Scientist: The target is a DNA-binding response regulator from an unclassified Nitratiruptor, possibly just one domain of it: MICESLLKGVKALYIEDEETIRNLMKEILTGTFQRFDTASNLNEAKKLLEEHRYDLVISDIELGEKRDGLDFVQKLKEKYEQIIVIMLTAYSEKERLLKAIEAGVNKYLIKPVDPEELKKNICELLEKKYSKKVYDLGQGFRYIASEAKIVHKNNVSKLTKKEKKLLDLLLDHAGQIVPTQTIEEAIWEDEECSNNALRTLVKRVRQKTYKELIKNYSGLGYSLLLDKT

The starting design is a 77-residue minibinder: SSEIKELLKEVYEDLKEIYEEGLREGKSEEEIREALEKTFAEYREEFKRIGAPSKAFKRFLYLLVLFLTEVKKRFRQ

What does the site look like?

Colleague: Every structure and outcome here comes from prediction, with no binding measured. The target offers a hydrophobic helical face at I21, L24, M25 and I28, beside the stretch from K111 to P115 and an acidic cluster of E16, D17 and D60. The binder's third helix lays L61, L64, V65 and L68 on that face, rests Y62, L66 and T69 along the stretch, and points K72 at the acids. Its second helix adds E37, F40 and R44.

Scientist: That design is our first template. In which direction do K58W and Y62M push binding?

Colleague: Sharply downward, in the prediction. In the template, both residues lean on target I28, and Y62 also hydrogen-bonds to the backbone of target V113 and D114. The variant cannot be placed reliably, so its contacts are unknown.

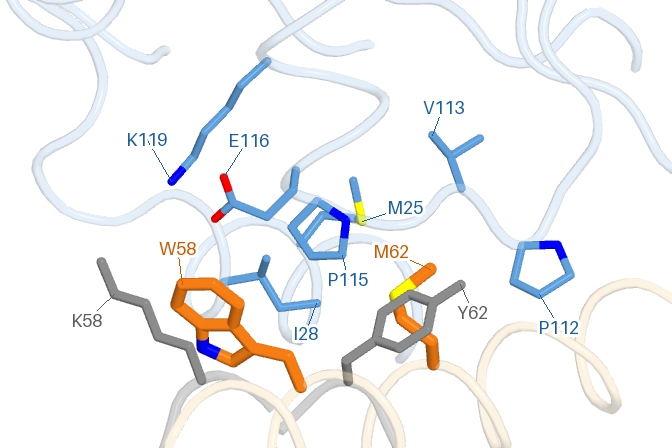
Binder edits K58W and Y62M near target I28, V113 and P115, with old side chains gray, new ones orange and target residues blue. The close-ups each come from a single predicted structure, whose polar contacts are dashed; the text goes by what most predictions agree on, which may be fewer bonds.

Scientist: Does the R44K, L64K variant retain, exceed or fall short of the template's binding?

Colleague: It is predicted to fall far short. R44 pairs with target E27 and L64 covers target L24, but neither lysine holds a steady contact, and the binder sits differently. A charge probably suits L24 poorly.

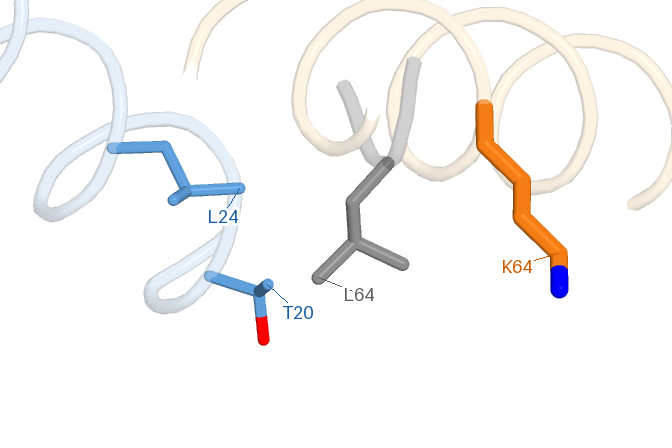
Binder edit L64K beside target T20 and L24.

Scientist: Does R44K with R59P retain less affinity than the template?

Colleague: Yes, much less, as modelled. The salt bridges from R44 to target E27 and from R59 to target D114 both disappear. Proline, lacking a backbone hydrogen-bond donor, may also disturb the third helix.

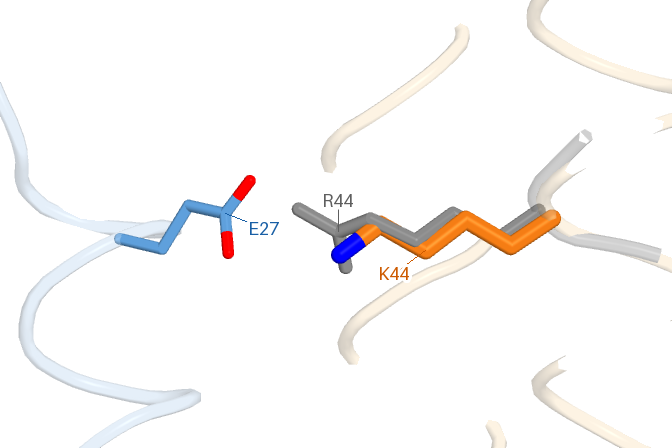
Binder edit R44K beside target E27.

Scientist: Do L64W and T69R improve binding, or are they a liability?

Colleague: They are a large predicted liability. L64 rests on target L24 and T69 on target P112, whereas the variant has no dependable binding position. Both replacements are much bulkier, so crowding is plausible.

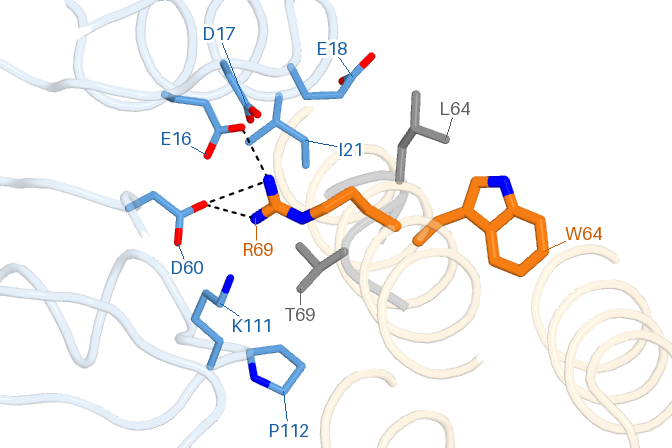
Binder edits L64W and T69R, with target E16, I21, K111 and P112.

Scientist: Which way do L64Q and L68Y move binding?

Colleague: Steeply downward, by the prediction. The leucines cover target L24, T20 and I21. Their more polar replacements find no lasting partner and the binder shifts, suggesting that this face prefers compact, nonpolar side chains.

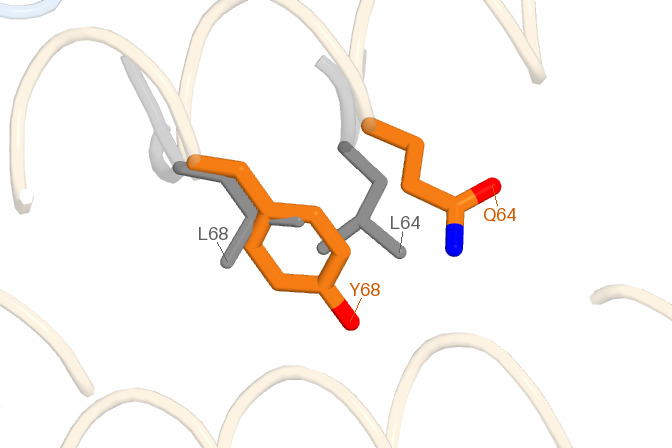
Binder edits L64Q and L68Y, with the old binder laid onto the new pose.

Scientist: With E37D and Y62L, is the template's binding matched, exceeded or missed?

Colleague: Missed by a wide computed margin. E37 hydrogen-bonds to target T20, which the shorter aspartate only grazes. L62 keeps target P115 but loses the tyrosine's wider packing and backbone hydrogen bonds. Binder R59 also lets go of target D114.

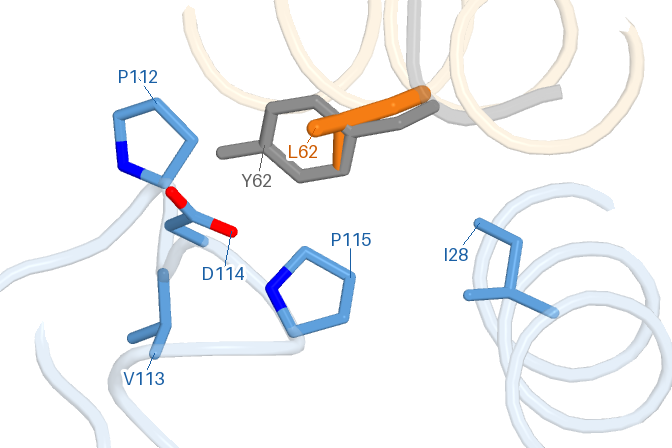
Binder edit Y62L near target I28, V113, D114 and P115.

Scientist: Does the L61H, Q77I variant hold less affinity?

Colleague: Yes, far less is expected, and its placement is uncertain. L61 nestles among target L24, E27 and I28, while Q77, at the binder's tail, has no regular partner. That makes the polar histidine the likelier cause, though the trial does not isolate it.

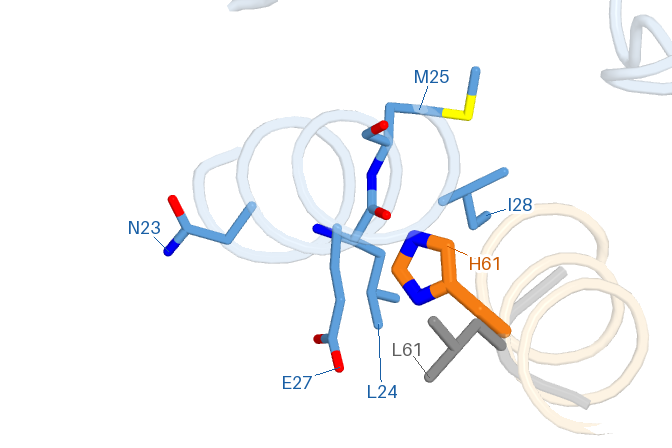
Binder edit L61H near target L24, E27 and I28, with the variant laid onto the earlier pose.

Scientist: Are E70Y and K72R an improvement or a liability?

Colleague: They improve predicted binding, and both enter the template. E70 only brushes target P112, whereas Y70 packs against it, as aromatic rings often do with proline. R72 keeps the lysine's salt bridges to target E16, D17 and D60. Elsewhere, binder K58 gains a hydrogen bond to the backbone of target T30, while those from E37 to target T20 and Y62 to target V113 go. Either edit could carry the gain.

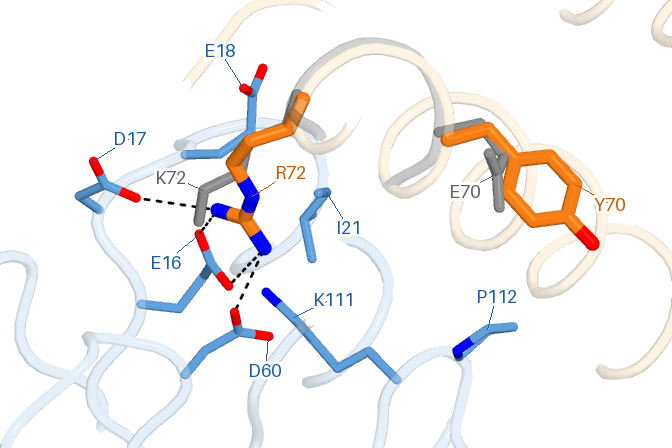
Binder edits E70Y and K72R near target E16, D17, D60 and P112.

Scientist: From this template, in which direction do F40V and L61A push binding?

Colleague: Far downward, as computed. F40 and L61 both press on target L24, from different helices. Shrinking them presumably leaves that hydrophobic surface poorly covered, though no trustworthy arrangement emerges to show it.

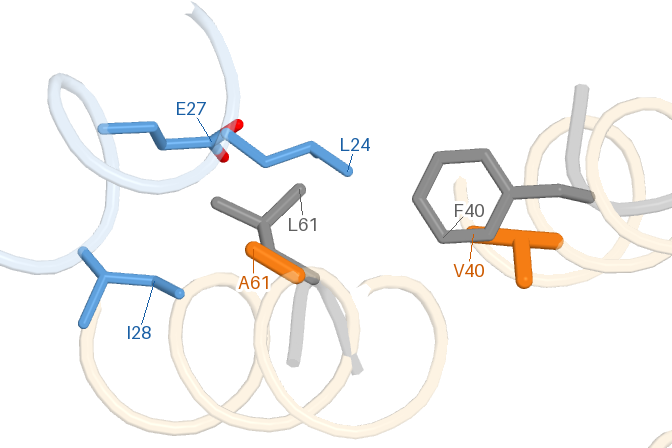
Binder edits F40V and L61A near target L24, E27 and I28.

Scientist: Does F57R with K58Y retain, exceed or fall short of the template's binding?

Colleague: It falls far short in the model, with no reliable placement. F57 only skims target E27, but K58 hydrogen-bonds to the backbone of target I28 and T30. A rigid tyrosine may be unable to copy that flexible lysine's reach.

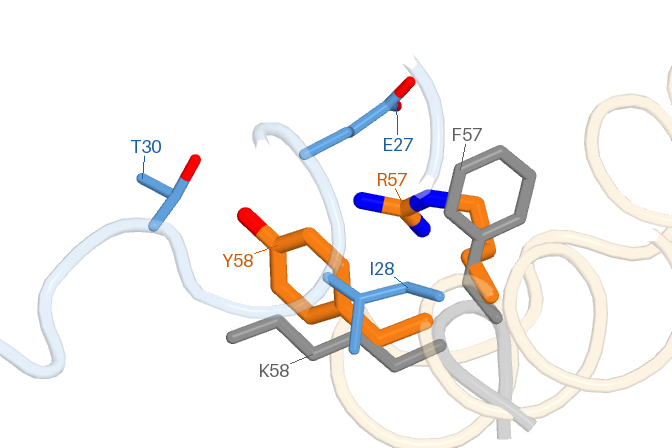
Binder edits F57R and K58Y near target E27, I28 and T30, with the variant laid onto the earlier pose.

Scientist: Do E37S and F40L leave less affinity?

Colleague: Yes, predicted affinity is much lower. Position 37 stays marginal at target T20, and L40 still meets target L24. However, binder L61 loses target L24 and Y70 loses target P112, so the phenylalanine may help seat the wider interface.

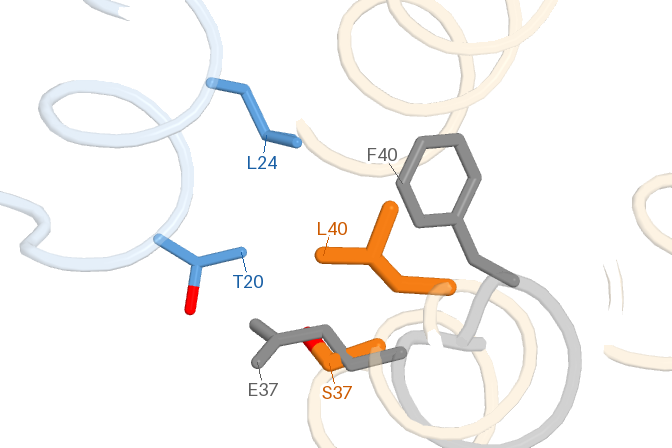
Binder edits E37S and F40L near target T20 and L24, with the old binder laid onto the new pose.

Scientist: Do R33H and L64A help binding or hinder it?

Colleague: They are predicted to hinder it greatly. R33, on the second helix, forms a salt bridge with target E18 that histidine does not keep, and alanine scarcely reaches target L24. Binder E37 regains its hydrogen bond to target T20, apparently too little to compensate.

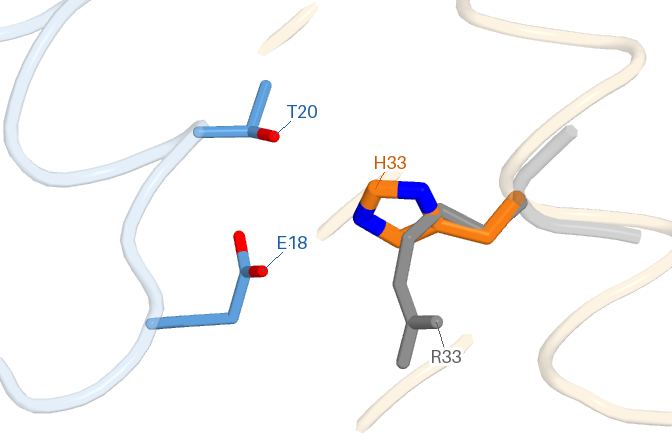
Binder edit R33H beside target E18 and T20.

Scientist: Where do Y62F and L66K take binding?

Colleague: Upward, in the prediction, and the template takes both. F62 keeps the tyrosine's packing on target V113, D114 and P115 and adds P112, so the hydroxyl looks dispensable. K66 lies against target P112 as the leucine does, probably through its hydrocarbon stem. The gain belongs to the pair, and comes despite binder R59 losing its salt bridge to target D114.

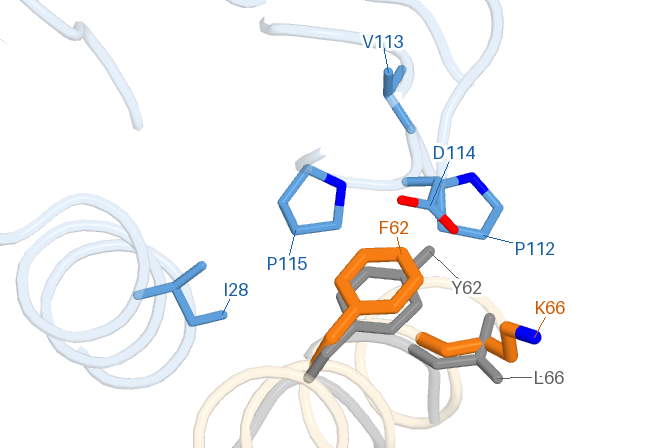
Binder edits Y62F and L66K near target P112, V113, D114 and P115.

Scientist: Does the L61I, K66Y variant match, beat or trail that template?

Colleague: Its modelled binding trails far behind. I61 still meets target L24, E27 and I28, and Y66 still meets target P112, so their own contacts don't explain the drop. Binder F40 does lose target L24, perhaps because isoleucine's different branching disturbs the shared packing.

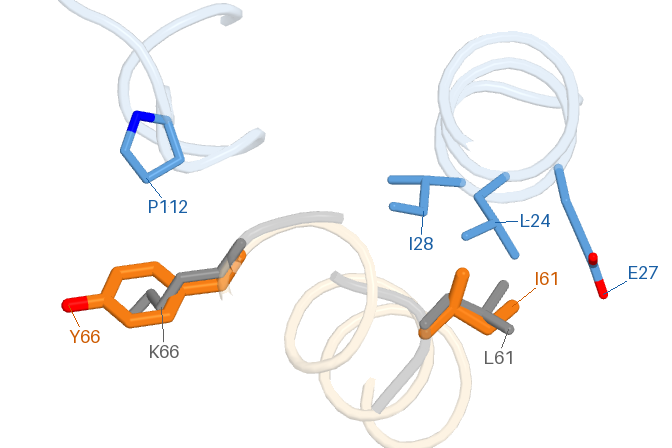
Binder edits L61I and K66Y near target L24, E27, I28 and P112.

Scientist: Does R44K with F57Y retain less affinity?

Colleague: No, about the same is predicted, and the template stays. Y57 hardly engages target E27, just like the phenylalanine, while K44 gives up the salt bridge to it. That bridge seems optional here, which points to L64K and R59P in the earlier R44K trials, although their template differs.

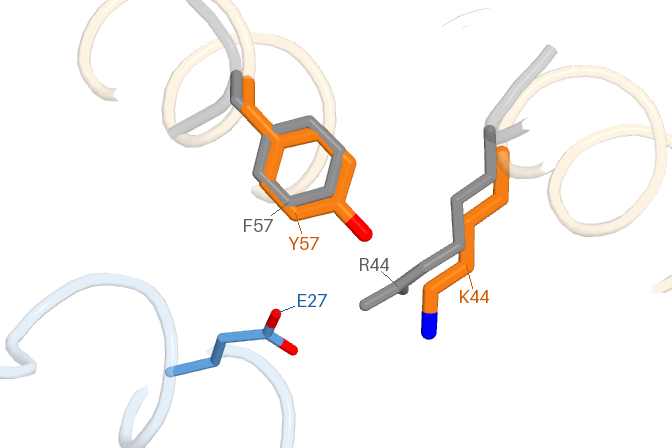
Binder edits R44K and F57Y beside target E27.

Scientist: Is F62N with T69E an improvement or a liability?

Colleague: A liability, with weaker computed binding. N62 keeps only target P115 from the ring's broad footprint. E69 retains the threonine's packing and adds target I21 and a salt bridge to target K111, but brings its negative charge near target E16. Lost packing, repulsion or both may outweigh those additions.

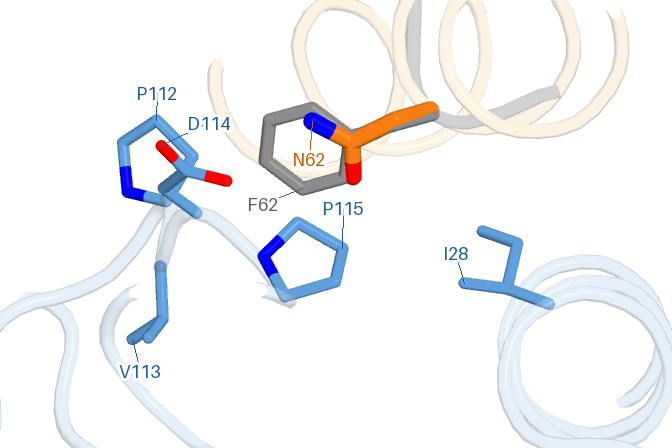
Binder edit F62N near target P112, V113, D114 and P115.

Scientist: In which direction do L61F and L68M push binding?

Colleague: Strongly downward, as modelled. Both keep their neighbours on the target's helical face, and binder E37 regains its bond to target T20. Yet R44 loses target E27 and F62 loses target P112, hinting that the larger side chains nudge the binder out of its fit.

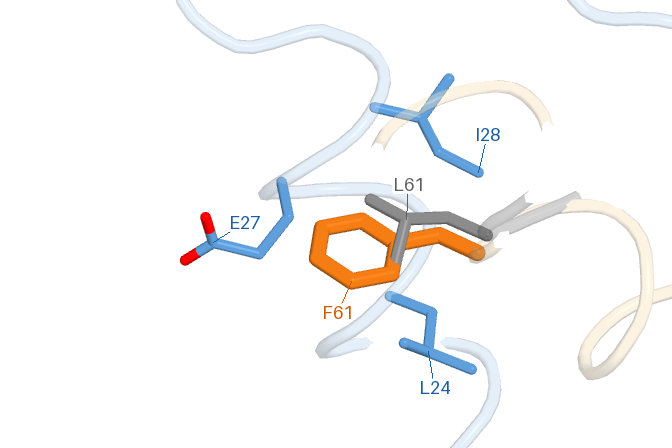
Binder edit L61F near target L24, E27 and I28.

Scientist: Does the R33K, F57L variant retain, exceed or fall short of the template's binding?

Colleague: It roughly retains it in the prediction, so the template is unchanged. K33 preserves the salt bridge to target E18, L57 gives up only a glancing touch on target E27, and binder E37 hydrogen-bonds to target T20. Either positive residue seems to serve at 33.

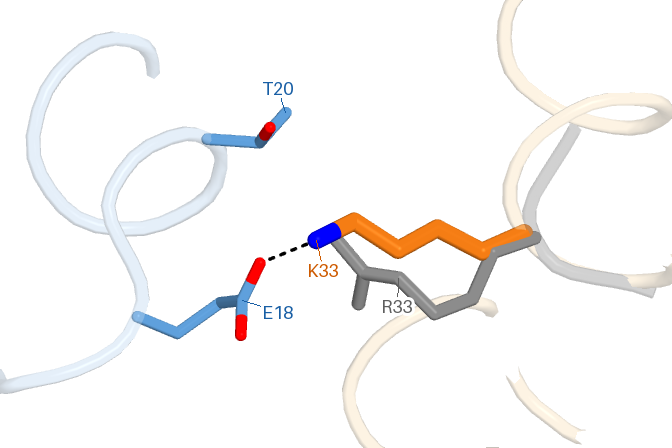
Binder edit R33K beside target E18 and T20.

Scientist: Which design is best overall?

Colleague: The one carrying Y62F, L66K, E70Y and K72R, which has a confidently modelled interface and is predicted to bind far better than the start: SSEIKELLKEVYEDLKEIYEEGLREGKSEEEIREALEKTFAEYREEFKRIGAPSKAFKRFLFLLVKFLTYVRKRFRQ

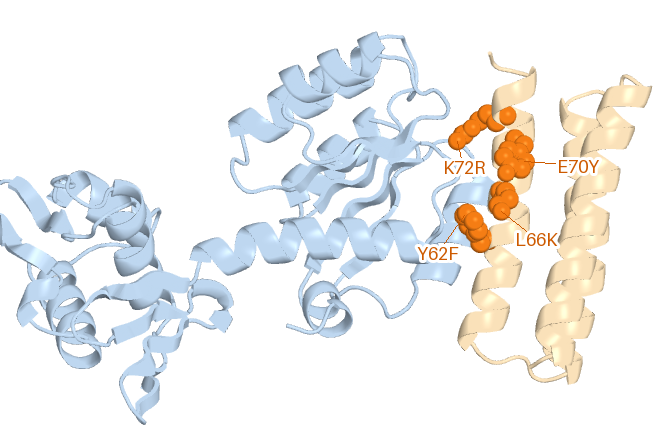
The whole final complex, with the target pale blue, the binder pale orange and side chains that differ from the start as orange spheres.

Scientist: So what does this target want from a binder?

Colleague: The edits all come in pairs, so preferences at single positions are inferences. The predictions favor a closely fitted hydrophobic core of binder F40, L61, L64 and L68, alongside the untested V65, over the target's face from I21 to I28. Every variant altering that core fares far worse, even with conservative replacements.

Along target P112 to P115, they favor an aromatic ring at binder 62, with F62, K66 and Y70 gathered around P112. Around the edges they favor positive binder side chains: R72 at the acidic cluster, arginine or lysine at 33 for target E18, and K58 for the backbone of target I28 and T30. The salt bridges from binder R44 and R59 appear expendable, and 57 tolerates tyrosine or leucine.

They argue against shrinking, enlarging, rebranching or adding polarity to the core, removing the ring at 62, putting an aromatic at 58 or a charge at 69, and placing proline in the binding helix.